The target is a type II toxin-antitoxin system PemK/MazF family toxin from an archaeon.

Target sequence: MIIMSKPKFVEGDIVYCHLPKKEKAEFMENKLSLLLIKRSYGNFNVCRITKKLWKGVLTFKITNEDLEEGKLKAIPSYVVLEDIFTVNERRFSKRKKGKLKENVLDKIKEEIRKSIV

Starting nanobody, numbered sequentially along the chain: QVQLQESGGGLVQAGGSLRLSCAASGRTVSTVSIGWFRQAPGKEREFVAAITGFTGTTYDADSVKGRFAISRDNAKNTVYLQMNSLKPEDTAVYYCAATFLLNNLDLEEDYAYWGQGTQVTVSS

The predicted pose of the binder on its target:
């Protein structure tokens, strides 16, 4: 029998983590991130959440009404869908900062899926 | 940066039809969401319809539901608003606008790029 304890982090959780910079061997420190897809070995695909509406980059607007748990400091916030990172859960903040409602997460995943050709 | 140009406005009798065009340049139209708004004399600008980038999901204001249809032609880089069963109350300047948001498309403050507008006049 496989014993299924509750996982520490799940898809839809919002955490802080460091995100790699595209051009350098450096990290953007302590960035609010949405956990999209759980991968092997405790890795997740994540999207950055920003307080600014970025021109030229498709984003998904979220507010506290979209959260099942927790509270956003900046309202609204924007999920940046064009940059997806792989980050191991050991690099996440010890506590999650929130969790999206499942229907909102599903909408975001659908937008990402349709943007892949 | 996106430039938008509306066309297709004019005078039409009540019950008639008209198709507005919103030609986009500077960016592929499927990479933005496009909304139509209208402003009647003495009234605030109001949401009419929108189509999302990539997915092409459409949204309509209740006042036009069943009568107006928004669509996108990627080959022509143009969004259309087909207006049927027109009423005098539809008389307004119609604007197309673009945003990089994929949701909550009925809020004019979230649109960064605007066309100049095209007049639609519906006579009784």
């Amino acid at each position: 029998m496989i014993i299924m304890s509750k996982p520490k982090f799940v898809e839809g959780d919002i955490v802080y983590c460091h995100l790699p910079k595209k051009e350098k061997a450096e990290f953007m420190e302590n960035k609010l991130s949405l956990l999209l897809i759980k991968r092997s070995y405790g890795n997740f695909n994540v999207c950055r959440i920003t307080k600014k509406l970025w021109k030229g980059v498709l984003t998904f607007k979220i507010t506290n009404e979209d959260l099942e748990e927790g509270k956003l400091k900046a309202i609204p916030s924007y999920v940046v869908l064009e940059d997806i990172f792989t980050v191991n859960e050991r690099r996440f903040s010890k506590r999650k900062k929130g969790k999206l409602k499942e229907n909102v997460l599903d909408k975001i995943k659908e937008e990402i899926r349709k943007s892949i050709v | 940066q996106v430039q938008l140009q509306e066309s297709g406005g004019g005078l039409v009798q009540a019950g008639g039809s008209l198709r507005l065009s919103c030609a986009a340049s500077g960016r592929t139209v499927s990479t933005v969401s496009i909304g139509w708004f209208r402003q009647a004399p003495g009234k605030e600008r109001e949401f009419v319809a929108a189509i999302t980038g990539f997915t092409g999901t459409t949204y309509d204001a209740d006042s036009v539901k069943g009568r107006f249809a928004i669509s996108r032609d990627n080959a022509k880089n143009t969004v259309y608003l087909q207006m049927n069963s027109l009423k005098p109350e539809d008389t307004a300047v119609y604007y197309c606008a673009a945003t990089f948001l994929l949701n909550n498309l009925d809020l004019e403050e979230d649109y960064a790029y605007w066309g100049q507008g095209t007049q639609v006049t519906v006579s009784s």

All structures and binding outcomes here were computed, and none was measured.

## Variant 1: Val32→Ile + Gly53→Phe + Leu102→Val + Leu107→Glu

In the nanobody's CDR3, Leu102 packed against target Leu58 and Glu111 and made a backbone-to-backbone hydrogen bond with Thr59. Val32, Gly53 and Leu107 only grazed target Leu58, Glu111 and Lys61, respectively.

Predicted affinity decreased sharply, and no reliable bound arrangement emerged. Phenylalanine may not fit where glycine sat, or valine may have been too short, but the mutations cannot be separated.

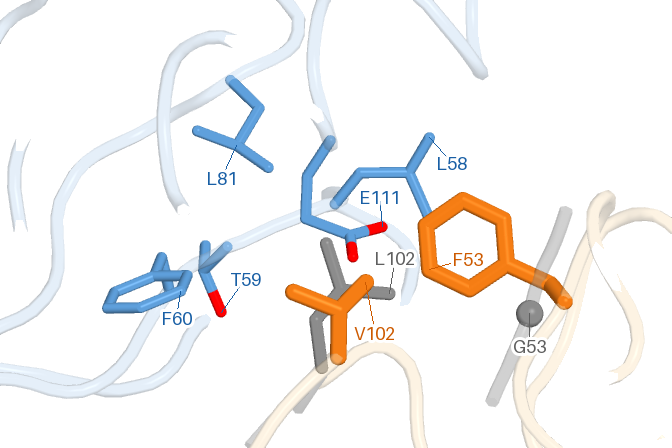
Leu102→Val and Gly53→Phe near target Leu58, Thr59 and Glu111, with old side chains gray, new ones orange and target residues blue. In every panel, a dashed line is a polar contact in that particular model; the discussion ignores those that don't recur across predictions.

## Variant 2: Val32→Thr + Tyr113→Phe

Both nanobody residues were peripheral: Val32 in CDR1 brushed target Leu58, and Tyr113 in CDR3 brushed target Lys55.

The modelled interface deteriorated badly, leaving the placement uncertain. Such faint contacts do not explain this, though a polar threonine might have unsettled the loop's own packing.

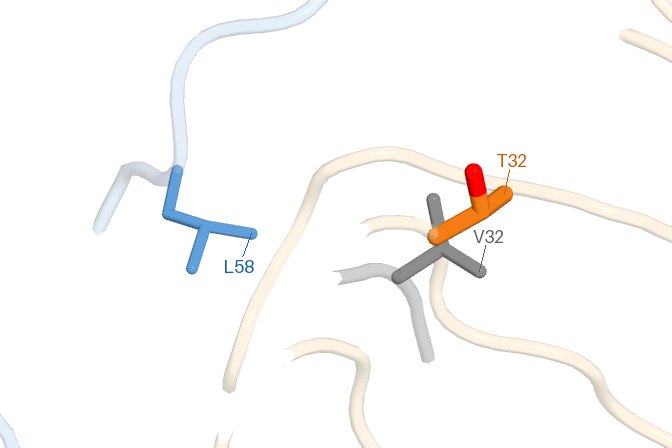
Val32→Thr beside target Leu58.

## Variant 3: Thr55→Ser + Leu101→Asp + Leu102→Ile + Asn104→Gly

Thr55 in CDR2 rested on target Glu111 and Lys114. In CDR3, Leu101 lay against target Leu53, Lys61 and Tyr78, Leu102 against Leu58 and Glu111, and Asn104 just reached Lys61.

The set was predicted to impair binding severely, with no dependable docking. One suspect is aspartate, whose charge would be costly to bury on a largely nonpolar patch.

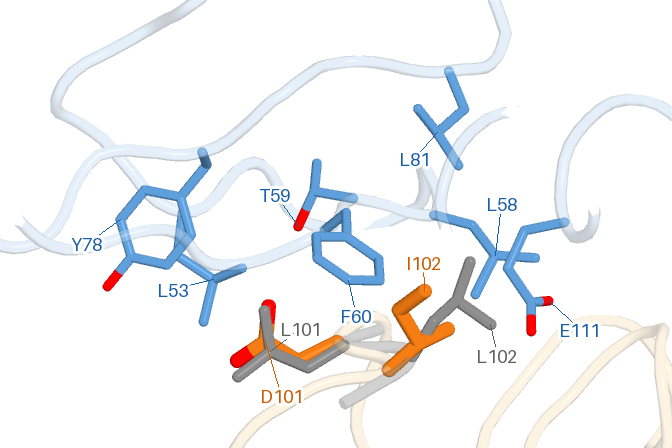
Leu101→Asp and Leu102→Ile overlaid on the parent's pose, near target Leu53, Leu58 and Tyr78.

## Variant 4: Leu101→Phe + Asp110→His

The nanobody's Leu101 contacted target Leu53, Lys61 and Tyr78, while Asp110 formed a salt bridge with that same lysine.

Predicted affinity fell steeply, and the complex could not be modelled with confidence. Histidine removed the lysine's negative partner, and phenylalanine may have crowded its neighbours. Either could be responsible.

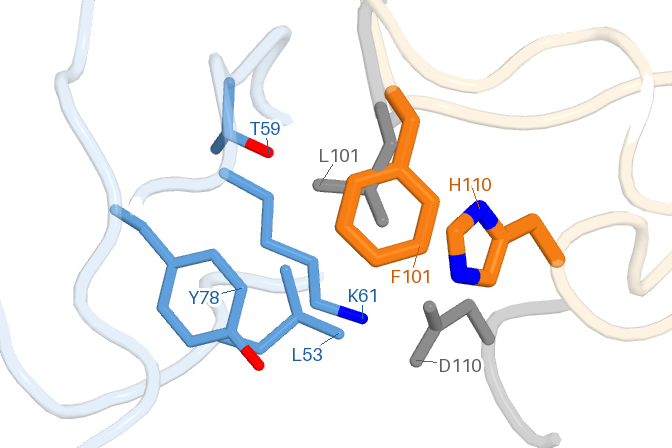
Leu101→Phe and Asp110→His with target Leu53, Lys61 and Tyr78.

## Variant 5: Ser30→Arg + Leu101→Ile

Ser30 in CDR1 had no lasting contact with the target. Leu101 still lay against target Leu53, Lys61 and Tyr78.

The modelled interface improved, and this variant became the parent. Arg30 hydrogen-bonded to the backbone of target Lys114, while Ile101 kept only Leu53. Nanobody Phe54 gained packing on target Lys114, and Phe100 lost it on Lys55. Arginine's long reach plausibly added an anchor on the target helix, although its effect was not isolated.

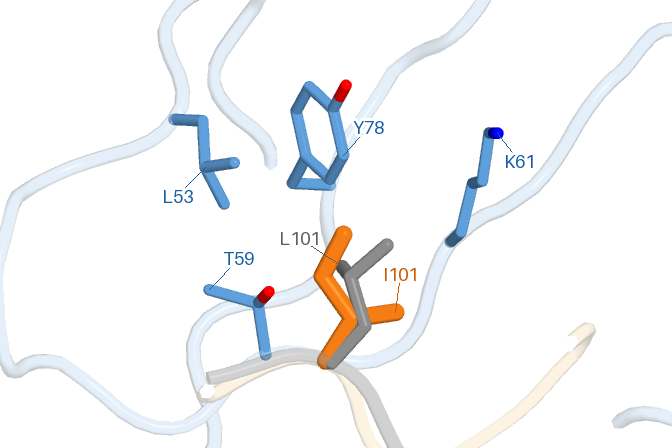
Leu101→Ile among target Leu53, Thr59, Lys61 and Tyr78.

## Variant 6: Thr52→Val + Phe54→Trp + Leu102→Ile + Asn103→Phe

In CDR2, Thr52 skimmed target Glu111, and Phe54 covered Leu58, Lys114 and Ser115. Leu102 touched target Leu58, Thr59 and Glu111. Asn103 packed on target Phe60 and Lys61 and hydrogen-bonded to the lysine's backbone.

These mutations were predicted to impair binding greatly, and no convincing complex formed. Two larger rings may have overfilled the interface, and phenylalanine cannot make asparagine's side-chain hydrogen bond.

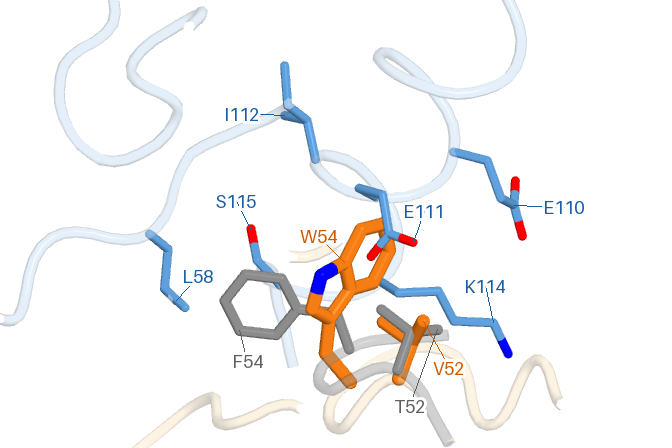
Phe54→Trp and Thr52→Val superimposed on the parent's pose, near target Leu58, Glu111 and Lys114.

## Variant 7: Thr31→Ser + Thr55→Val

The nanobody's Thr31 lightly touched target Leu58. Thr55 lay along target Glu110, Glu111 and Lys114, hydrogen-bonding to Glu111.

Predicted affinity increased, so both mutations were carried forward. Ser31 remained marginal. Val55 packed on both glutamates and bonded to Glu111 through its backbone. Nanobody Ala112 gained contact with target Lys55, while Arg27 lost its bond to the backbone of Gly56 and Leu102 its packing on Leu58. Valine resembles threonine in shape and may suit the nonpolar stems of these charged side chains.

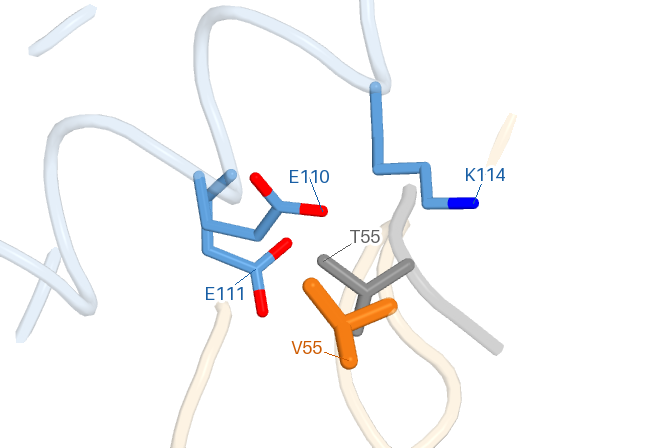
Thr55→Val against target Glu110, Glu111 and Lys114.

## Variant 8: Thr52→Ser + Asn104→Arg

Thr52 in CDR2 now had no consistent contact, and Asn104 in CDR3 only brushed target Lys61.

Predicted affinity was essentially unchanged, and the parent stayed. Ser52 grazed target Glu111, while Arg104 packed on Lys61 and formed a salt bridge with Asp66. An exposed salt bridge may earn little, because water already satisfies both charges.

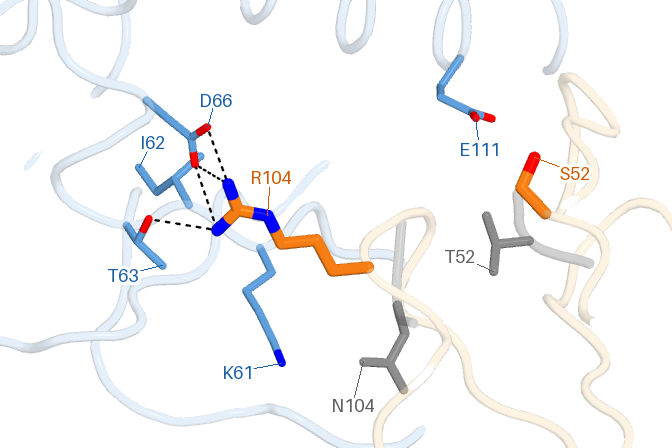
Asn104→Arg and Thr52→Ser with target Lys61, Asp66 and Glu111.

## Variant 9: Phe100→Leu + Leu102→Ser + Asn104→Gly + Tyr113→Thr

All four lie in CDR3. Phe100 spanned target Gly56, Val57 and Leu58, Leu102 touched Glu111, and both paired with the backbone of Thr59. Asn104 skimmed target Lys61, and Tyr113 leaned on Lys55.

The modelled interface deteriorated drastically, with no trustworthy placement. Every side chain shrank, probably removing too much packing surface at once.

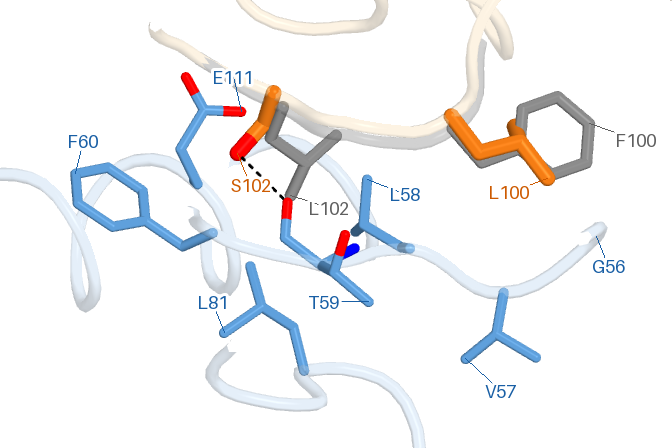
Phe100→Leu and Leu102→Ser near target Gly56, Leu58, Thr59 and Glu111.

## Variant 10: Ser31→Gly + Thr52→Ser + Asn104→Arg + Leu107→Arg

These nanobody residues contributed little contact. Ser31 grazed target Leu58, Thr52 touched nothing consistently, and Asn104 and Leu107 sat at the fringe of target Lys61.

The combination was predicted to improve binding and became the parent. Ser52 hydrogen-bonded to target Glu111, and Arg104 again packed on Lys61 and paired with Asp66. Those two mutations had been neutral in variant 8, so Gly31 or Arg107 presumably mattered, alone or with them. Both still made only glancing contact, so their role may be indirect, perhaps through loop shape.

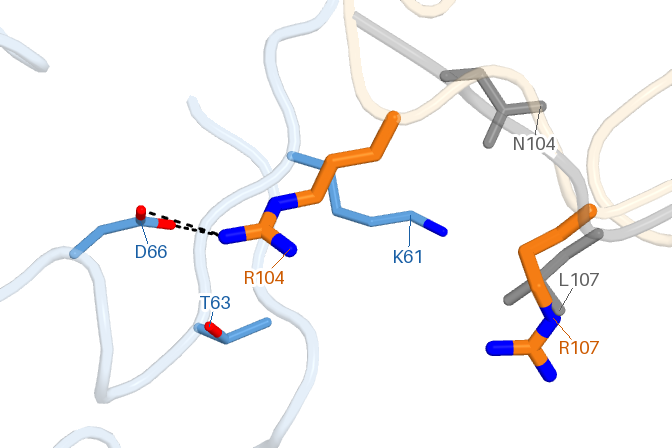
Asn104→Arg and Leu107→Arg near target Lys61, Thr63 and Asp66.

## Variant 11: Ile101→His + Tyr113→Arg

In CDR3, Ile101 packed against target Leu53, and Tyr113 against target Lys55.

A large decrease in predicted affinity followed, and the binding mode became uncertain. Histidine is a polar partner for leucine, and arginine would bring positive charge up to a lysine, so both are plausible causes.

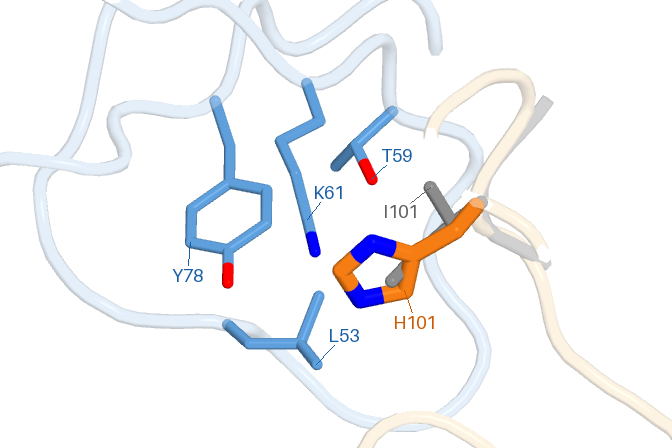
Ile101→His laid over the parent's pose, with target Leu53, Lys61 and Tyr78.

## Variant 12: Gly31→Glu + Phe54→Leu + Phe100→Leu + Ile101→Arg

The nanobody's Gly31 brushed target Leu58. Phe54 covered target Leu58, Lys114 and Ser115, with a backbone bond to Glu111. Phe100 rested on target Gly56 and Leu58, and Ile101 on Leu53.

The modelled interface deteriorated heavily, and no credible docking was found. Removing two rings while placing charges beside target leucines probably undermined the nonpolar contact.

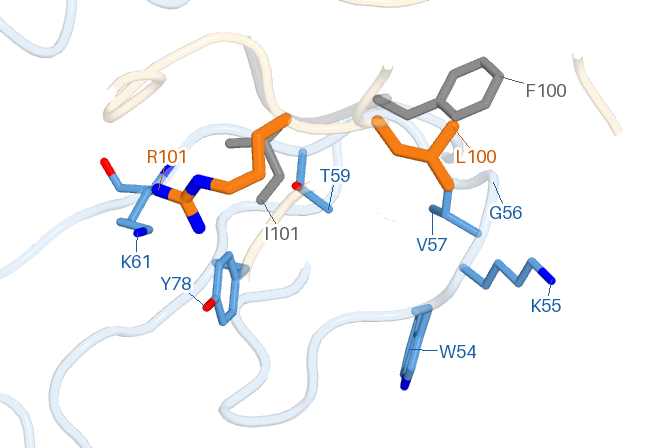
Phe100→Leu and Ile101→Arg overlaid on the parent's pose, near target Gly56, Val57, Lys61 and Tyr78.

## Variant 13: Phe54→Leu + Val55→Asp + Phe100→Leu + Ile101→Val

Nanobody Phe54 and Val55 together covered target Leu58 and the helix residues Glu110, Glu111, Lys114 and Ser115. Phe100 lay on target Gly56 and Leu58, and Ile101 on Leu53.

Predicted affinity decreased greatly, though the nanobody still docked. Leu54 and Asp55 only skimmed the helix, losing their backbone bonds to target Glu111. Leu100 traded target Leu58 for Val57, Val101 kept Leu53, and Asp110 gained contact with Leu53. The clearest loss was in CDR2, where the target's glutamates may have repelled aspartate.

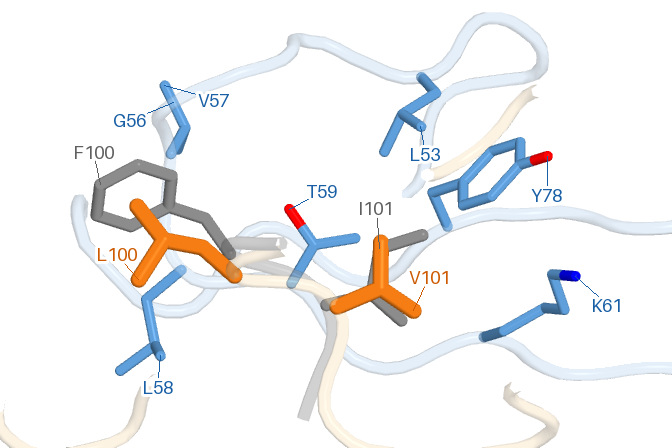
Phe100→Leu and Ile101→Val with target Leu53, Gly56, Val57 and Leu58.

## Variant 14: Ser52→Arg + Asn103→Ser

The nanobody's Ser52 hydrogen-bonded to target Glu111. Asn103 packed on target Phe60 and Lys61 and bonded to the latter's backbone.

The pair was predicted to impair binding severely, leaving no reliable complex. Arginine complements glutamate in charge but may have lacked room, while serine may have been too short to reach the target backbone.

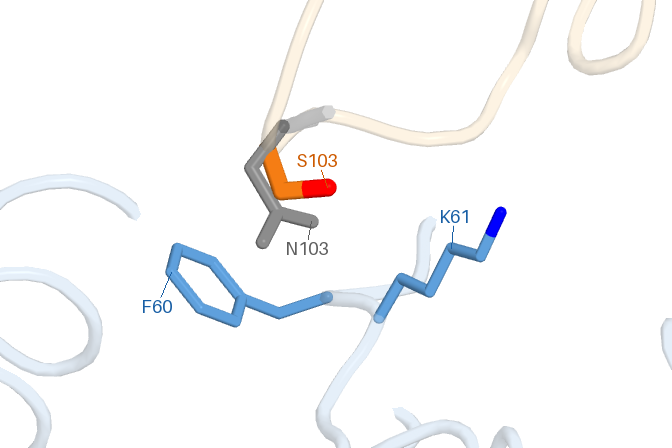
Asn103→Ser beside target Phe60 and Lys61.

## Variant 15: Phe54→Met + Arg104→Lys

Phe54 in CDR2 touched target Leu58, Lys114 and Ser115 and made a backbone bond to Glu111. Arg104 in CDR3 lay on target Lys61 and paired with Asp66.

The modelled interface held roughly level, and the parent was retained. Lys104 reproduced arginine's contacts. Met54 kept target Lys114 and Ser115 but lost Leu58 and the backbone bond. A flexible nonpolar chain apparently can stand in for the ring, and either positive residue can serve target Asp66.

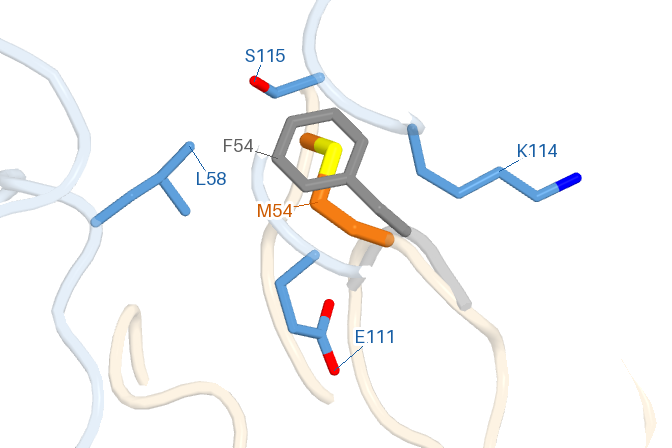
Phe54→Met near target Leu58, Glu111, Lys114 and Ser115.

## Variant 16: Phe100→Glu + Tyr113→Phe

The nanobody's Phe100 packed on target Gly56 and Leu58 and paired with the backbone of Thr59. Tyr113 rested against target Lys55.

Predicted affinity dropped a long way. Glu100 nevertheless kept the same partners, and Leu102 gained packing on target Thr59, while Phe113 only grazed Lys55. Contact alone does not guarantee suitable chemistry, and a carboxylate against leucine was probably costly. Tyr113→Phe also appeared in variant 2, however, and may share the blame.

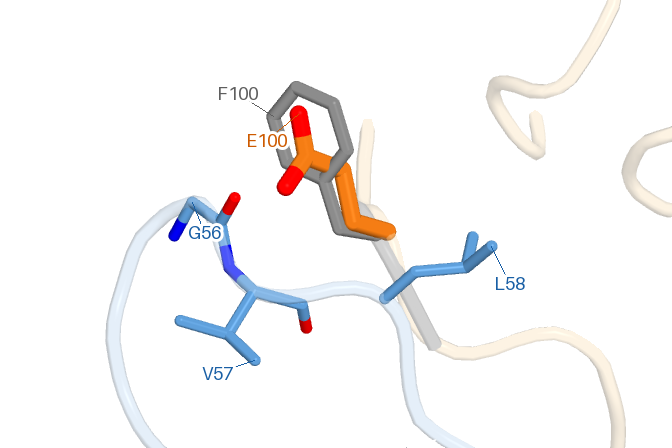
Phe100→Glu against target Gly56, Val57 and Leu58.

## Variant 17: Ser52→Asn + Phe54→His + Val55→Phe + Leu102→Gly

All four nanobody residues met target Glu111: Ser52, Phe54 and Val55 through hydrogen bonds, and Leu102 through packing. Phe54 and Val55 also covered nearby helix residues, and Leu102 paired with the backbone of target Thr59.

The modelled interface deteriorated sharply, with no well-defined binding mode. Extra bulk at nanobody position 55 may have crowded the helix, while glycine probably left a gap and loosened CDR3.

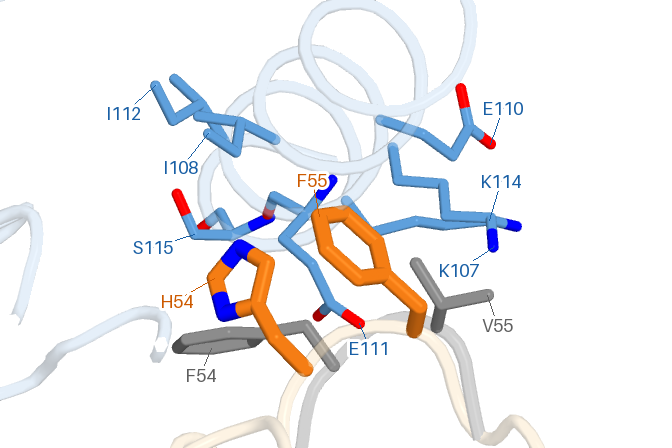
Val55→Phe and Phe54→His superimposed on the parent's pose, near target Glu110, Glu111 and Lys114.

## Variant 18: Gly31→Asn + Ser52→Pro + Arg104→Tyr + Asp110→Gly

The nanobody's Gly31 brushed target Leu58, and Ser52 bonded to Glu111. Arg104 and Asp110 formed salt bridges with target Asp66 and Lys61, respectively.

These changes were predicted to impair binding greatly, and the nanobody could not be placed reliably. They removed the groups behind the salt bridges and serine's hydrogen bond, and proline may also have distorted CDR2.

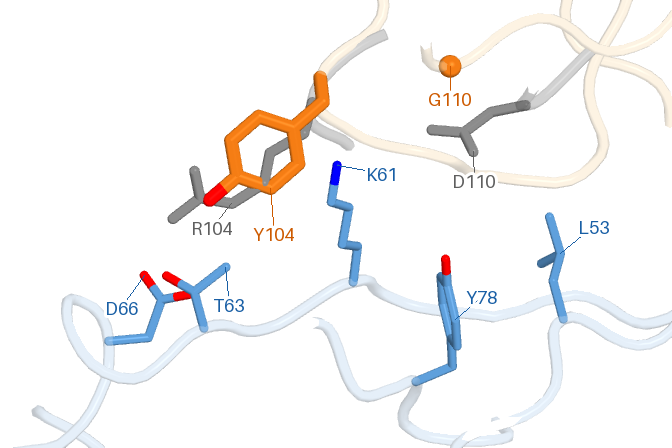
Arg104→Tyr and Asp110→Gly near target Lys61 and Asp66.

## What this target wants

The best design was variant 10, with a confidently modelled interface and predicted binding far better than that of the starting nanobody.

Final sequence: QVQLQESGGGLVQAGGSLRLSCAASGRTVRGVSIGWFRQAPGKEREFVAAISGFVGTTYDADSVKGRFAISRDNAKNTVYLQMNSLKPEDTAVYYCAATFILNRLDREEDYAYWGQGTQVTVSS

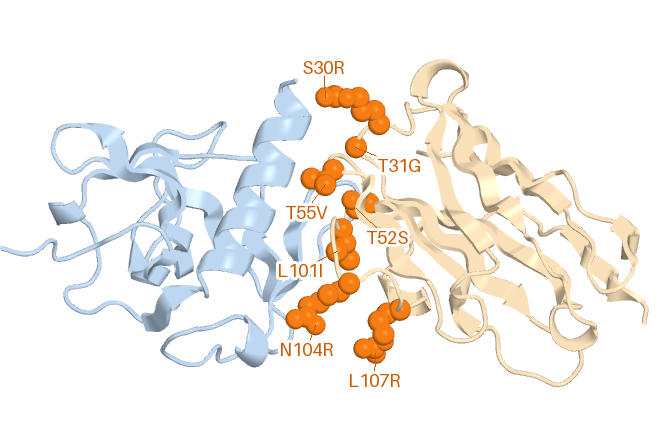
The whole final complex, with the target pale blue, the nanobody pale orange and side chains differing from the start as orange spheres.

The predictions favor a CDR3 that pairs with the backbone of target Thr59 through Phe100 and Leu102. They favor nonpolar side chains there: a ring at 100 against target Gly56 and Leu58, isoleucine or leucine at 101 against Leu53, and leucine at 102. Around this core, nanobody Asn103 bonds to the backbone of target Lys61, Asp110 pairs with its charge, and Tyr113 covers Lys55. Arginine or lysine at 104 reaches target Asp66, though that bridge brought no clear gain when first introduced.

Against the target helix, the predictions favor a small hydrogen-bonding residue at nanobody position 52, phenylalanine or methionine at 54, compact valine at 55, and arginine at 30 reaching the backbone of target Lys114.

Mutations always came in groups, so individual preferences remain inferences. The predictions argue against charge at nanobody positions 55, 100 and 101, larger rings at 54 and 101, replacing Leu102 or Asn103, and removing the negative charge of Asp110.